# Designing a minibinder for RuvA, replacement by replacement

The target is the Holliday junction branch migration complex subunit RuvA, from Chloroflexota.

Target sequence: MIASIQGRVTTTGDDYVVLTTGGIGYQIYTPSSVLQQIDTSGEAFLYTALIVREDSLTLYGFATIPERELFETLIGVTGVGPRLALAILSTLSVDNLRHAVVSERAEILTRVSGIGKKTAQKIVFELKDKFPIGLDAIPVDSFDDVNSDVFDTLVALGYSVVEAQAAIQTLPSDAPDDVEERVRLALEYFL

Starting binder sequence: SDEERERRLVEILERFERKIEELKGSKDGRDRRMLRIAERVARFYARMVLEARRRRARRERRQ

The two are predicted to dock like this:
Amino acid sequence: MIASIQGRVTTTGDDYVVLTTGGIGYQIYTPSSVLQQIDTSGEAFLYTALIVREDSLTLYGFATIPERELFETLIGVTGVGPRLALAILSTLSVDNLRHAVVSERAEILTRVSGIGKKTAQKIVFELKDKFPIGLDAIPVDSFDDVNSDVFDTLVALGYSVVEAQAAIQTLPSDAPDDVEERVRLALEYFL
Amino acid sequence: SDEERERRLVEILERFERKIEELKGSKDGRDRRMLRIAERVARFYARMVLEARRRRARRERRQ
């Protein structure tokens, strides 16, 4: 419905920004990491999600399209509302969350205030059914066991799923079955 | 360019250094295996950074 807003930053709070455009100030709730990146003395652009309830209309804002898409996916999980989804995105990067889901490491989510071990396992389980989304997402299971270890290593180093998959695809067909050597070779993709 | 390659090598090395620090002291078997991989590969990239810096220093002295 409201996909983005561009305007002057006229107010900032602990978890929101007001963007003013066309004589209207839009109060937009954001992850703390996004709020820290906004130039508070000028204009900003945010990708938005409008959450409609019987007695409220609330805007949530994000720096990137993948971040907004992950927010929308998270609120689709039973027991995850917009506030918890913002807490997740304020604590974990998009890539770290995808890594936790792909590798089934629910304990990473317990870093988020308000998420215990049982809730973390539920979130990972439900997110697996919703990941990957779109043609750009390649399933982890498309790699053999050695390349699965290489993939996990690259993602743990902070590379995206797409970057890690692309790097592994550059490996020569005669590459050794040694995980360390394959990691070294795959990293040449980034040079 | 040689300078761009050096920057990319340093970025890779920094990622390993952060991960090694995060995994230090863990007793989990999976974490220990990842730490061993990271330390060996990081050593390789540390040598490449040093070699790139020595090449740049030699070039700058000839100018």
């Amino acid at each position: 419905m409201i996909a983005s807003i561009q305007g002057r930053v006229t107010t900032t709070g602990d978890d929101y920004v007001v963007l003013t455009t066309g004589g209207i100030g839009y109060q937009i709730y954001t992850p703390s990491s996004v709020l820290q990146q906004i130039d508070t003395s000028g204009e900003a652009f945010l990708y938005t999600a409008l959450i409609v309830r019987e007695d409220s209309l609330t805007l949530y804002g994000f720096a990137t399209i993948p971040e907004r898409e992950l927010f929308e996916t998270l609120i689709g999980v039973t027991g995850v509302g917009p506030r918890l989804a913002l807490a997740i995105l304020s604590t974990l990067s998009v890539d770290n969350l995808r890594h936790a889901v792909v590798s089934e490491r629910a304990e990473i989510l317990t870093r988020v205030s308000g998420i215990g071990k049982k809730t973390a396992q539920k979130i990972v389980f439900e997110l697996k059914d919703k990941f990957p989304i779109g043609l750009d997402a390649i399933p982890v299971d498309s790699f053999d066991d050695v390349n699965s270890d290489v993939f996990d290593t690259l993602v743990a180093l902070g590379y995206s799923v797409v970057e890690a998959q692309a790097a592994i695809q550059t490996l020569p067909s005669d590459a050794p079955d040694d995980v360390e050597e394959r990691v070294r070779l795959a990293l040449e993709y980034f040079l | 360019s040689d300078e761009e390659r050096e920057r990319r090598l340093v970025e890779i090395l920094e990622r390993f250094e952060r991960k090694i620090e995060e995994l230090k002291g863990s007793k989990d078997g999976r974490d220990r295996r990842m730490l061993r991989i990271a330390e060996r590969v990081a050593r390789f990239y540390a040598r490449m950074v040093l070699e790139a810096r020595r090449r740049r220093a030699r070039r700058e002295r000839r100018q």

Every structure and binding effect described here is predicted by computer, and none is measured in a laboratory.

## R to E at position 8

What happens when the binder's first helix takes R to E at position 8?

Result: The design ranks worse than the starting binder, which remains the reference, our best design so far. R8 rests against target L191 and hydrogen-bonds to its backbone. E8 keeps the contact but cannot donate that bond, and the pose shifts. A negative charge may also be unwelcome near this acidic stretch of RuvA.

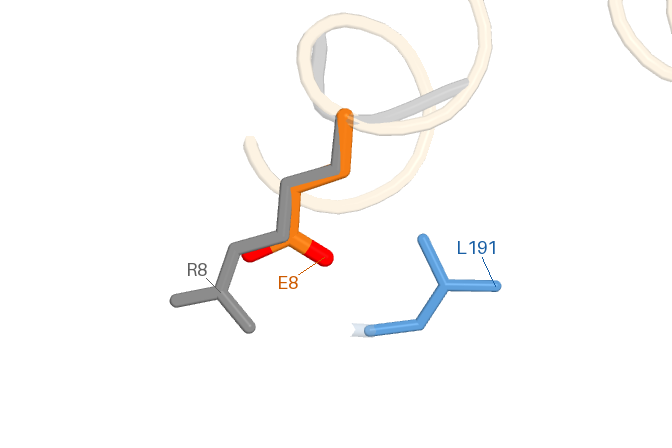
R to E at position 8 beside target L191, with the old binder overlaid on the new pose, the old side chain gray, the new orange and the target blue. In every panel, a dashed line is a polar contact in that particular model; the text goes by what most predictions agree on, which may be fewer bonds.

## D to G at position 31

How does the second helix respond to D to G at position 31?

Result: The predicted effect is negative, so D31 stays. Neither residue touches the target steadily, but binder M34 loses contact with target T153. Flexible glycine may weaken the helix that holds M34 in place.

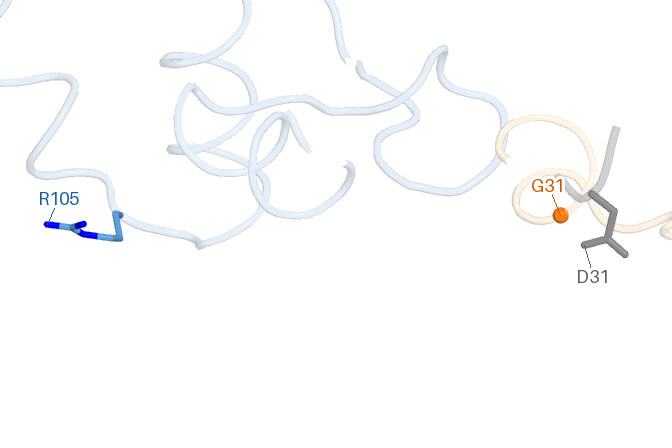
D to G at position 31, with target R105.

## F to Y at position 44

What does F to Y at position 44 do?

Result: This design ranks better and becomes the reference. Both rings lie against target R184, though the pose shifts. Tyrosine adds a hydroxyl, which may suit a partner that combines a greasy stem with a polar tip.

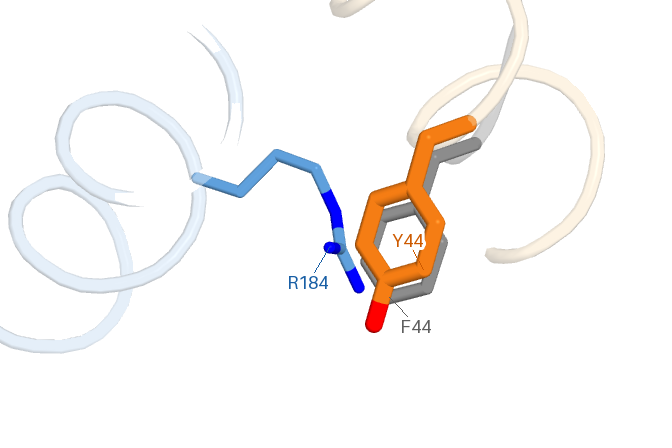
F to Y at position 44, with target R184.

## L to W at position 9

How does L to W at position 9 fare?

Result: It ranks far worse, and L9 is retained. Tryptophan touches target L191 just as leucine does, but binder R15 and Y45 lose their hydrogen bonds to the backbones of target G158 and R184. The bulky double ring may disturb how the helices sit.

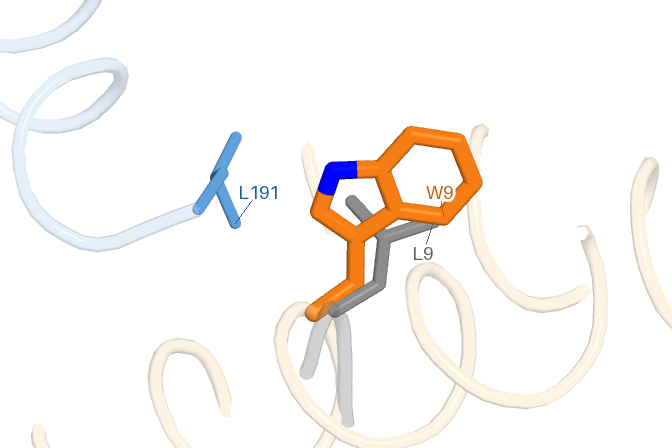
L to W at position 9 beside target L191, with the old binder overlaid on the new pose.

## K to V at position 19

What follows from K to V at position 19?

Result: The predicted effect is positive, and V19 joins Y44 in the reference. Lysine contacts target A156, whereas valine reaches both A156 and L157. A compact nonpolar side chain probably suits this hydrophobic patch. Binder M34 and I37 also gain contacts with target D152 and V179, respectively.

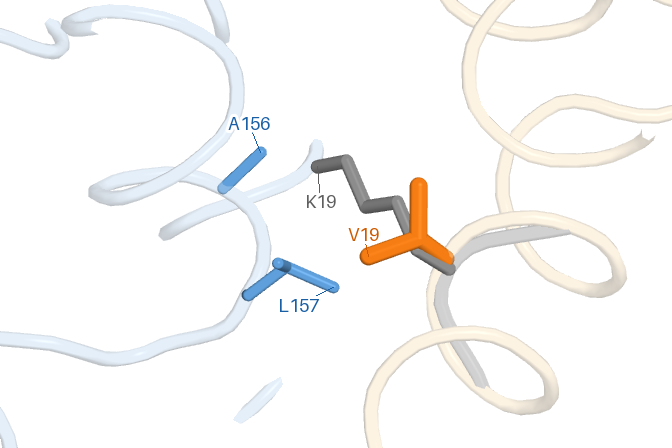
K to V at position 19 beside target A156 and L157, with the old binder overlaid on the new pose.

## L to T at position 9, V to K at 19, I to T at 37

What if L to T at position 9, V to K at position 19 and I to T at position 37 come together?

Result: The combination ranks worse and is dropped. T9 only grazes target L191, and T37 has little hold on target V179 and E180. K19 keeps target A156 but loses L157 and sits near the similarly charged R111. Undoing the valine probably contributes, although the three effects are not separated.

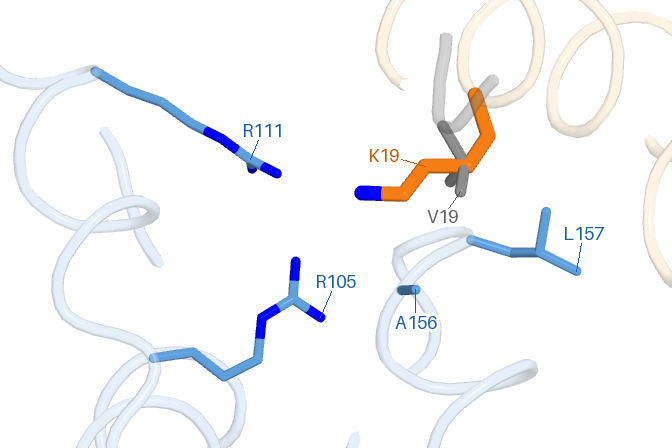
V to K at position 19, with target R105, R111, A156 and L157.

## F to I at position 16

Does F to I at position 16 change the ranking?

Result: The design ranks about the same, so F16 stays. Phenylalanine spans target L157 and L187, while isoleucine keeps only L157. A smaller hydrophobic side chain appears adequate here.

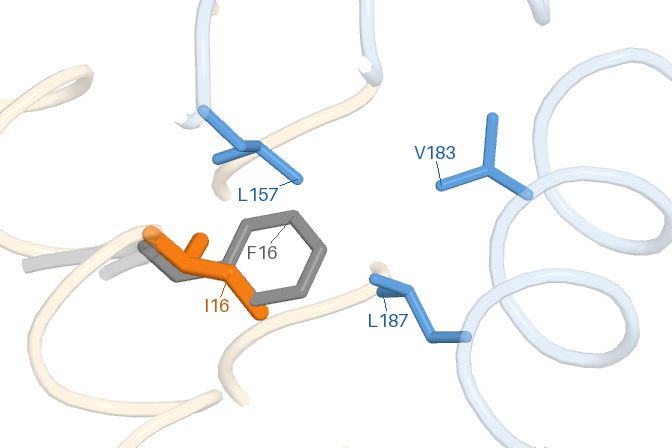
F to I at position 16, with target L157, V183 and L187.

## L to T at position 9

What does L to T at position 9 do alone?

Result: The predicted effect is neutral, and the reference keeps L9. Threonine gives up most of the contact with target L191, but binder R5 moves against that residue and may compensate.

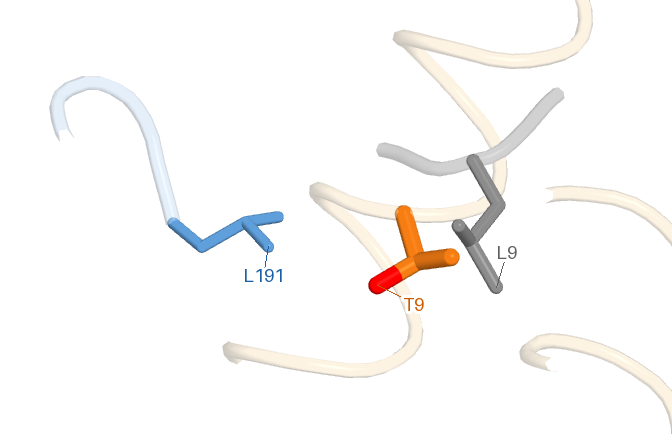
L to T at position 9, with target L191.

## R to Y at position 8, F to E at 16, E to P at 22

How does the binder take R to Y at position 8, F to E at position 16 and E to P at position 22?

Result: It ranks far worse, and the reference stands. No reliable pose emerges, so the new contacts are unknown. In the reference, R8 meets target L191 and F16 covers target L157 and L187. A charge facing those leucines and a proline inside the helix are both plausible causes.

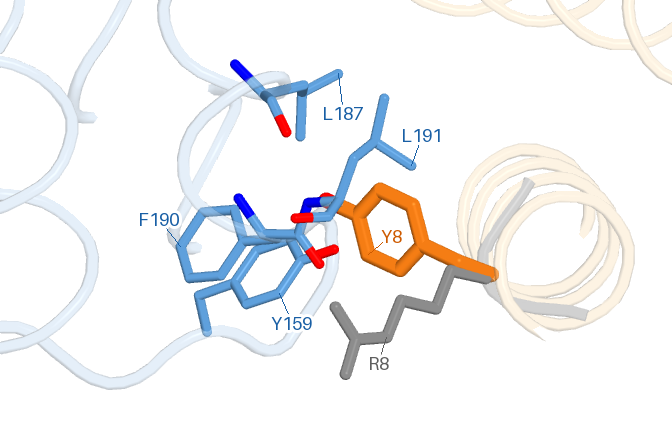
R to Y at position 8, with the variant overlaid on the earlier pose beside target Y159, L187, F190 and L191.

## R to A at position 61

What comes of R to A at position 61, near the binder's end?

Result: The ranking is essentially unchanged, and R61 remains. Neither side chain holds a steady contact with RuvA. A salt bridge appears between binder R30 and target D152 without evident benefit.

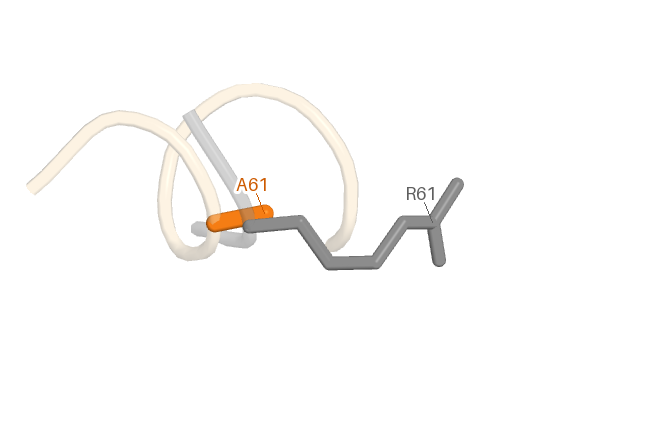
R to A at position 61, with the old binder overlaid on the new pose and no target residue close enough to draw.

## E to D at position 14

Does E to D at position 14 matter?

Result: Its predicted effect is neutral, so E14 stays. The replacement shortens an acidic side chain, and neither version engages the target. Binder R30 gains a salt bridge with target E107.

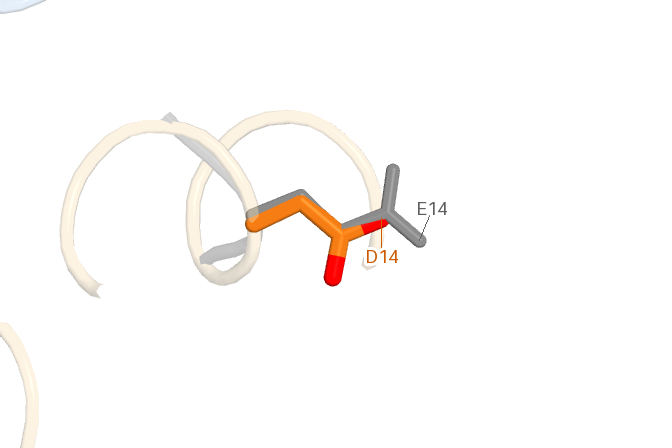
E to D at position 14, with the old binder overlaid on the new pose and no target residue nearby.

## L to V at position 50

Where does L to V at position 50 leave the design?

Result: It ranks about level with the reference and is not kept. This second-helix position makes no lasting target contact with either residue. Binder R30 again pairs with target E107, to no clear advantage.

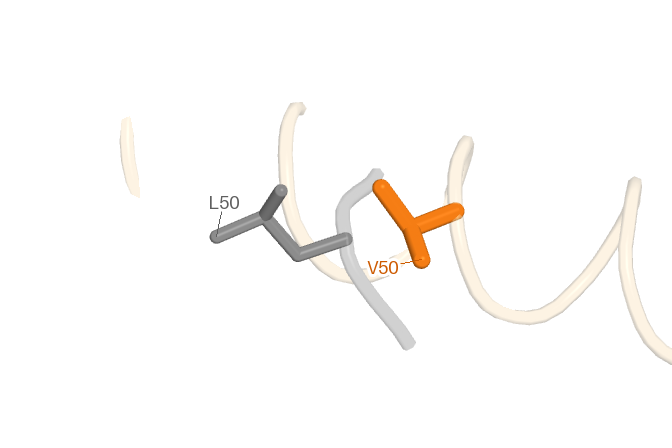
L to V at position 50, with no target residue close enough to draw.

## F to L at position 16, E to D at 22, Y to L at 45

What is the joint effect of F to L at position 16, E to D at position 22 and Y to L at position 45?

Result: The predicted effect is strongly negative, and none is carried forward. L16 keeps target L157 but loses L187, and D22 gives up a faint contact with target T110 and R111. L45 scarcely reaches target L187 and lacks tyrosine's hydrogen bond to the R184 backbone. Removing both rings may leave L187 poorly covered.

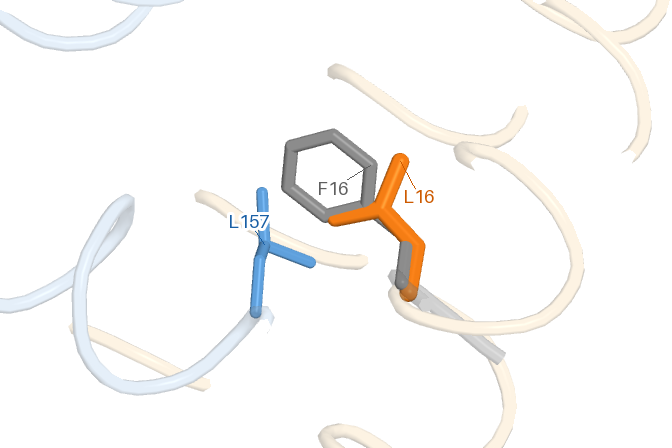
F to L at position 16 beside target L157, with the old binder overlaid on the new pose.

## R to V at position 18, M to F at 34, Y to A at 45

How do R to V at position 18, M to F at position 34 and Y to A at position 45 perform together?

Result: The design ranks far worse and is set aside. Its placement on RuvA is too uncertain to read contacts from. In the reference, R18 brushes target L157, M34 lies against D152 and A156, and Y45 covers L187. Alanine may leave a gap, or rigid phenylalanine may fit poorly where methionine can bend.

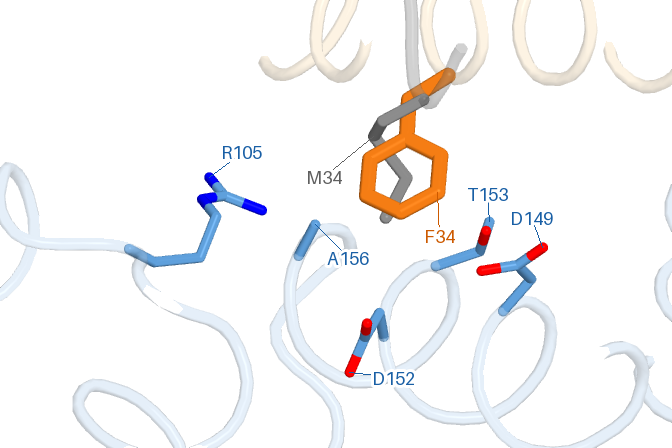
M to F at position 34, with target R105, D149, D152, T153 and A156.

## L to F at position 9, R to K at 15, E to Y at 22

What about L to F at position 9, R to K at position 15 and E to Y at position 22?

Result: Together they rank about the same, leaving the reference in place. F9 still touches target L191, and K15 still lies against target L157 and Y159. Y22 goes well beyond glutamate's light touch, meeting target A106, E107, T110 and K117, with a backbone hydrogen bond to K117. However, binder positions 8, 15, 44 and 45 lose hydrogen bonds to the target, so gains and losses may cancel.

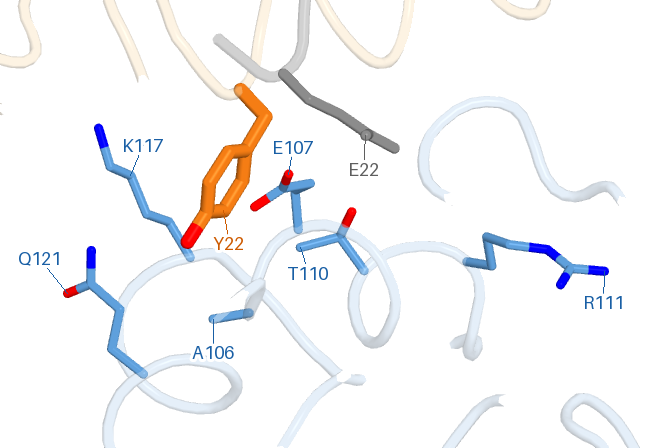
E to Y at position 22, with target A106, E107, T110, R111, K117 and Q121.

## F to L at position 16, L to I at 23, K to A at 24

What happens with F to L at position 16, L to I at position 23 and K to A at position 24?

Result: The predicted effect is neutral, and the reference holds. L16 again keeps only target L157, I23 loses a glancing contact with target R105 and E107, and loop position 24 stays off the interface. Since L16 is tolerated here with Y45 present, it probably does not explain the earlier steep drop alone.

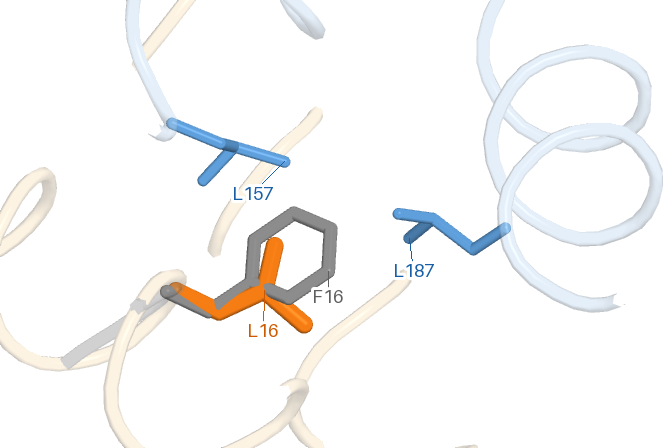
F to L at position 16 beside target L157 and L187, with the old binder overlaid on the new pose.

## L to T at position 9, I to T at 37, Y to F at 45

How does a design with L to T at position 9, I to T at position 37 and Y to F at position 45 compare?

Result: It ranks better, and all three replacements enter the reference. T9 again leaves target L191 largely to other residues, including binder R5. T37 loses target V179 but stays against E180, where a polar side chain may be welcome. F45 keeps a ring on target L187 without the hydrogen bond to the R184 backbone. T9 is neutral alone, so the gain probably involves T37, F45 or the combination.

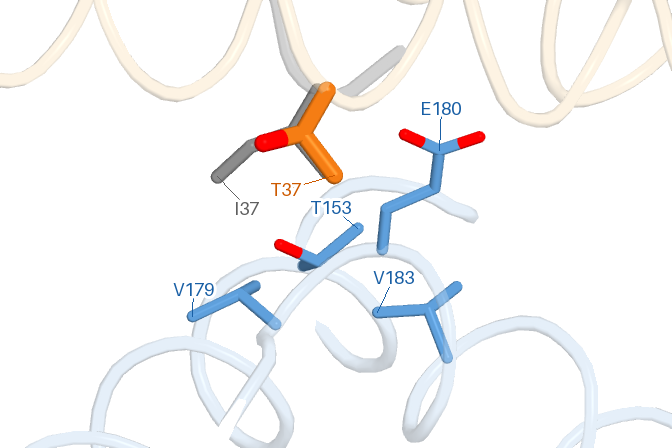
I to T at position 37, with target T153, V179, E180 and V183.

## The final design

The best design overall ranks far better than the start. It carries L to T at position 9, K to V at position 19, I to T at position 37, F to Y at position 44 and Y to F at position 45.

Final binder sequence: SDEERERRTVEILERFERVIEELKGSKDGRDRRMLRTAERVARYFARMVLEARRRRARRERRQ

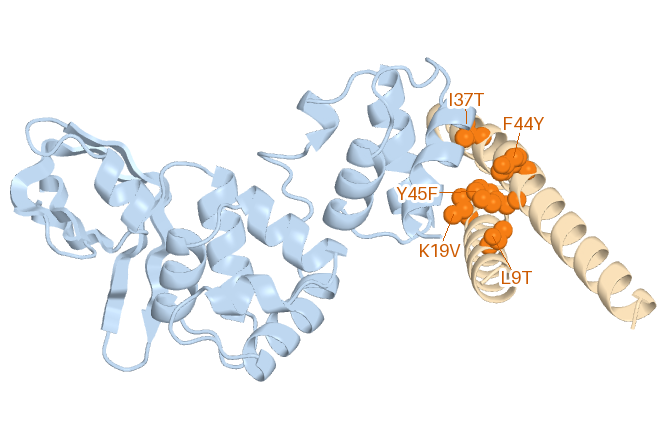
The whole final complex, with the target pale blue, the binder pale orange and the side chains that differ from the start as orange spheres.

## What RuvA wants from a binder

The predictions favor a hydrophobic center covering target A156, L157, L187 and L191. Binder I12, F16, V19 and F45 supply it, helped by M34 on target D152 and A156, and V41 on target E180, V183 and R184. Position 19 prefers compact, nonpolar valine to lysine. Position 16 accepts smaller hydrophobic residues, while position 45 seems to want an aromatic ring, although that evidence comes only from combined replacements.

Around this center, the favored side chains mix nonpolar contact with polar chemistry. Tyrosine outranks phenylalanine at position 44 and hydrogen-bonds to target R184 in the final model. Binder R15 bonds to the backbone of target L157, R5 forms a salt bridge with target E188, and T37 and R40 lie against target E180.

The predictions argue against glutamate at position 8, tryptophan at position 9 and glycine at position 31. Less directly, they also discourage a charge at position 16, proline in the first helix and stripping both aromatic rings away from target L187.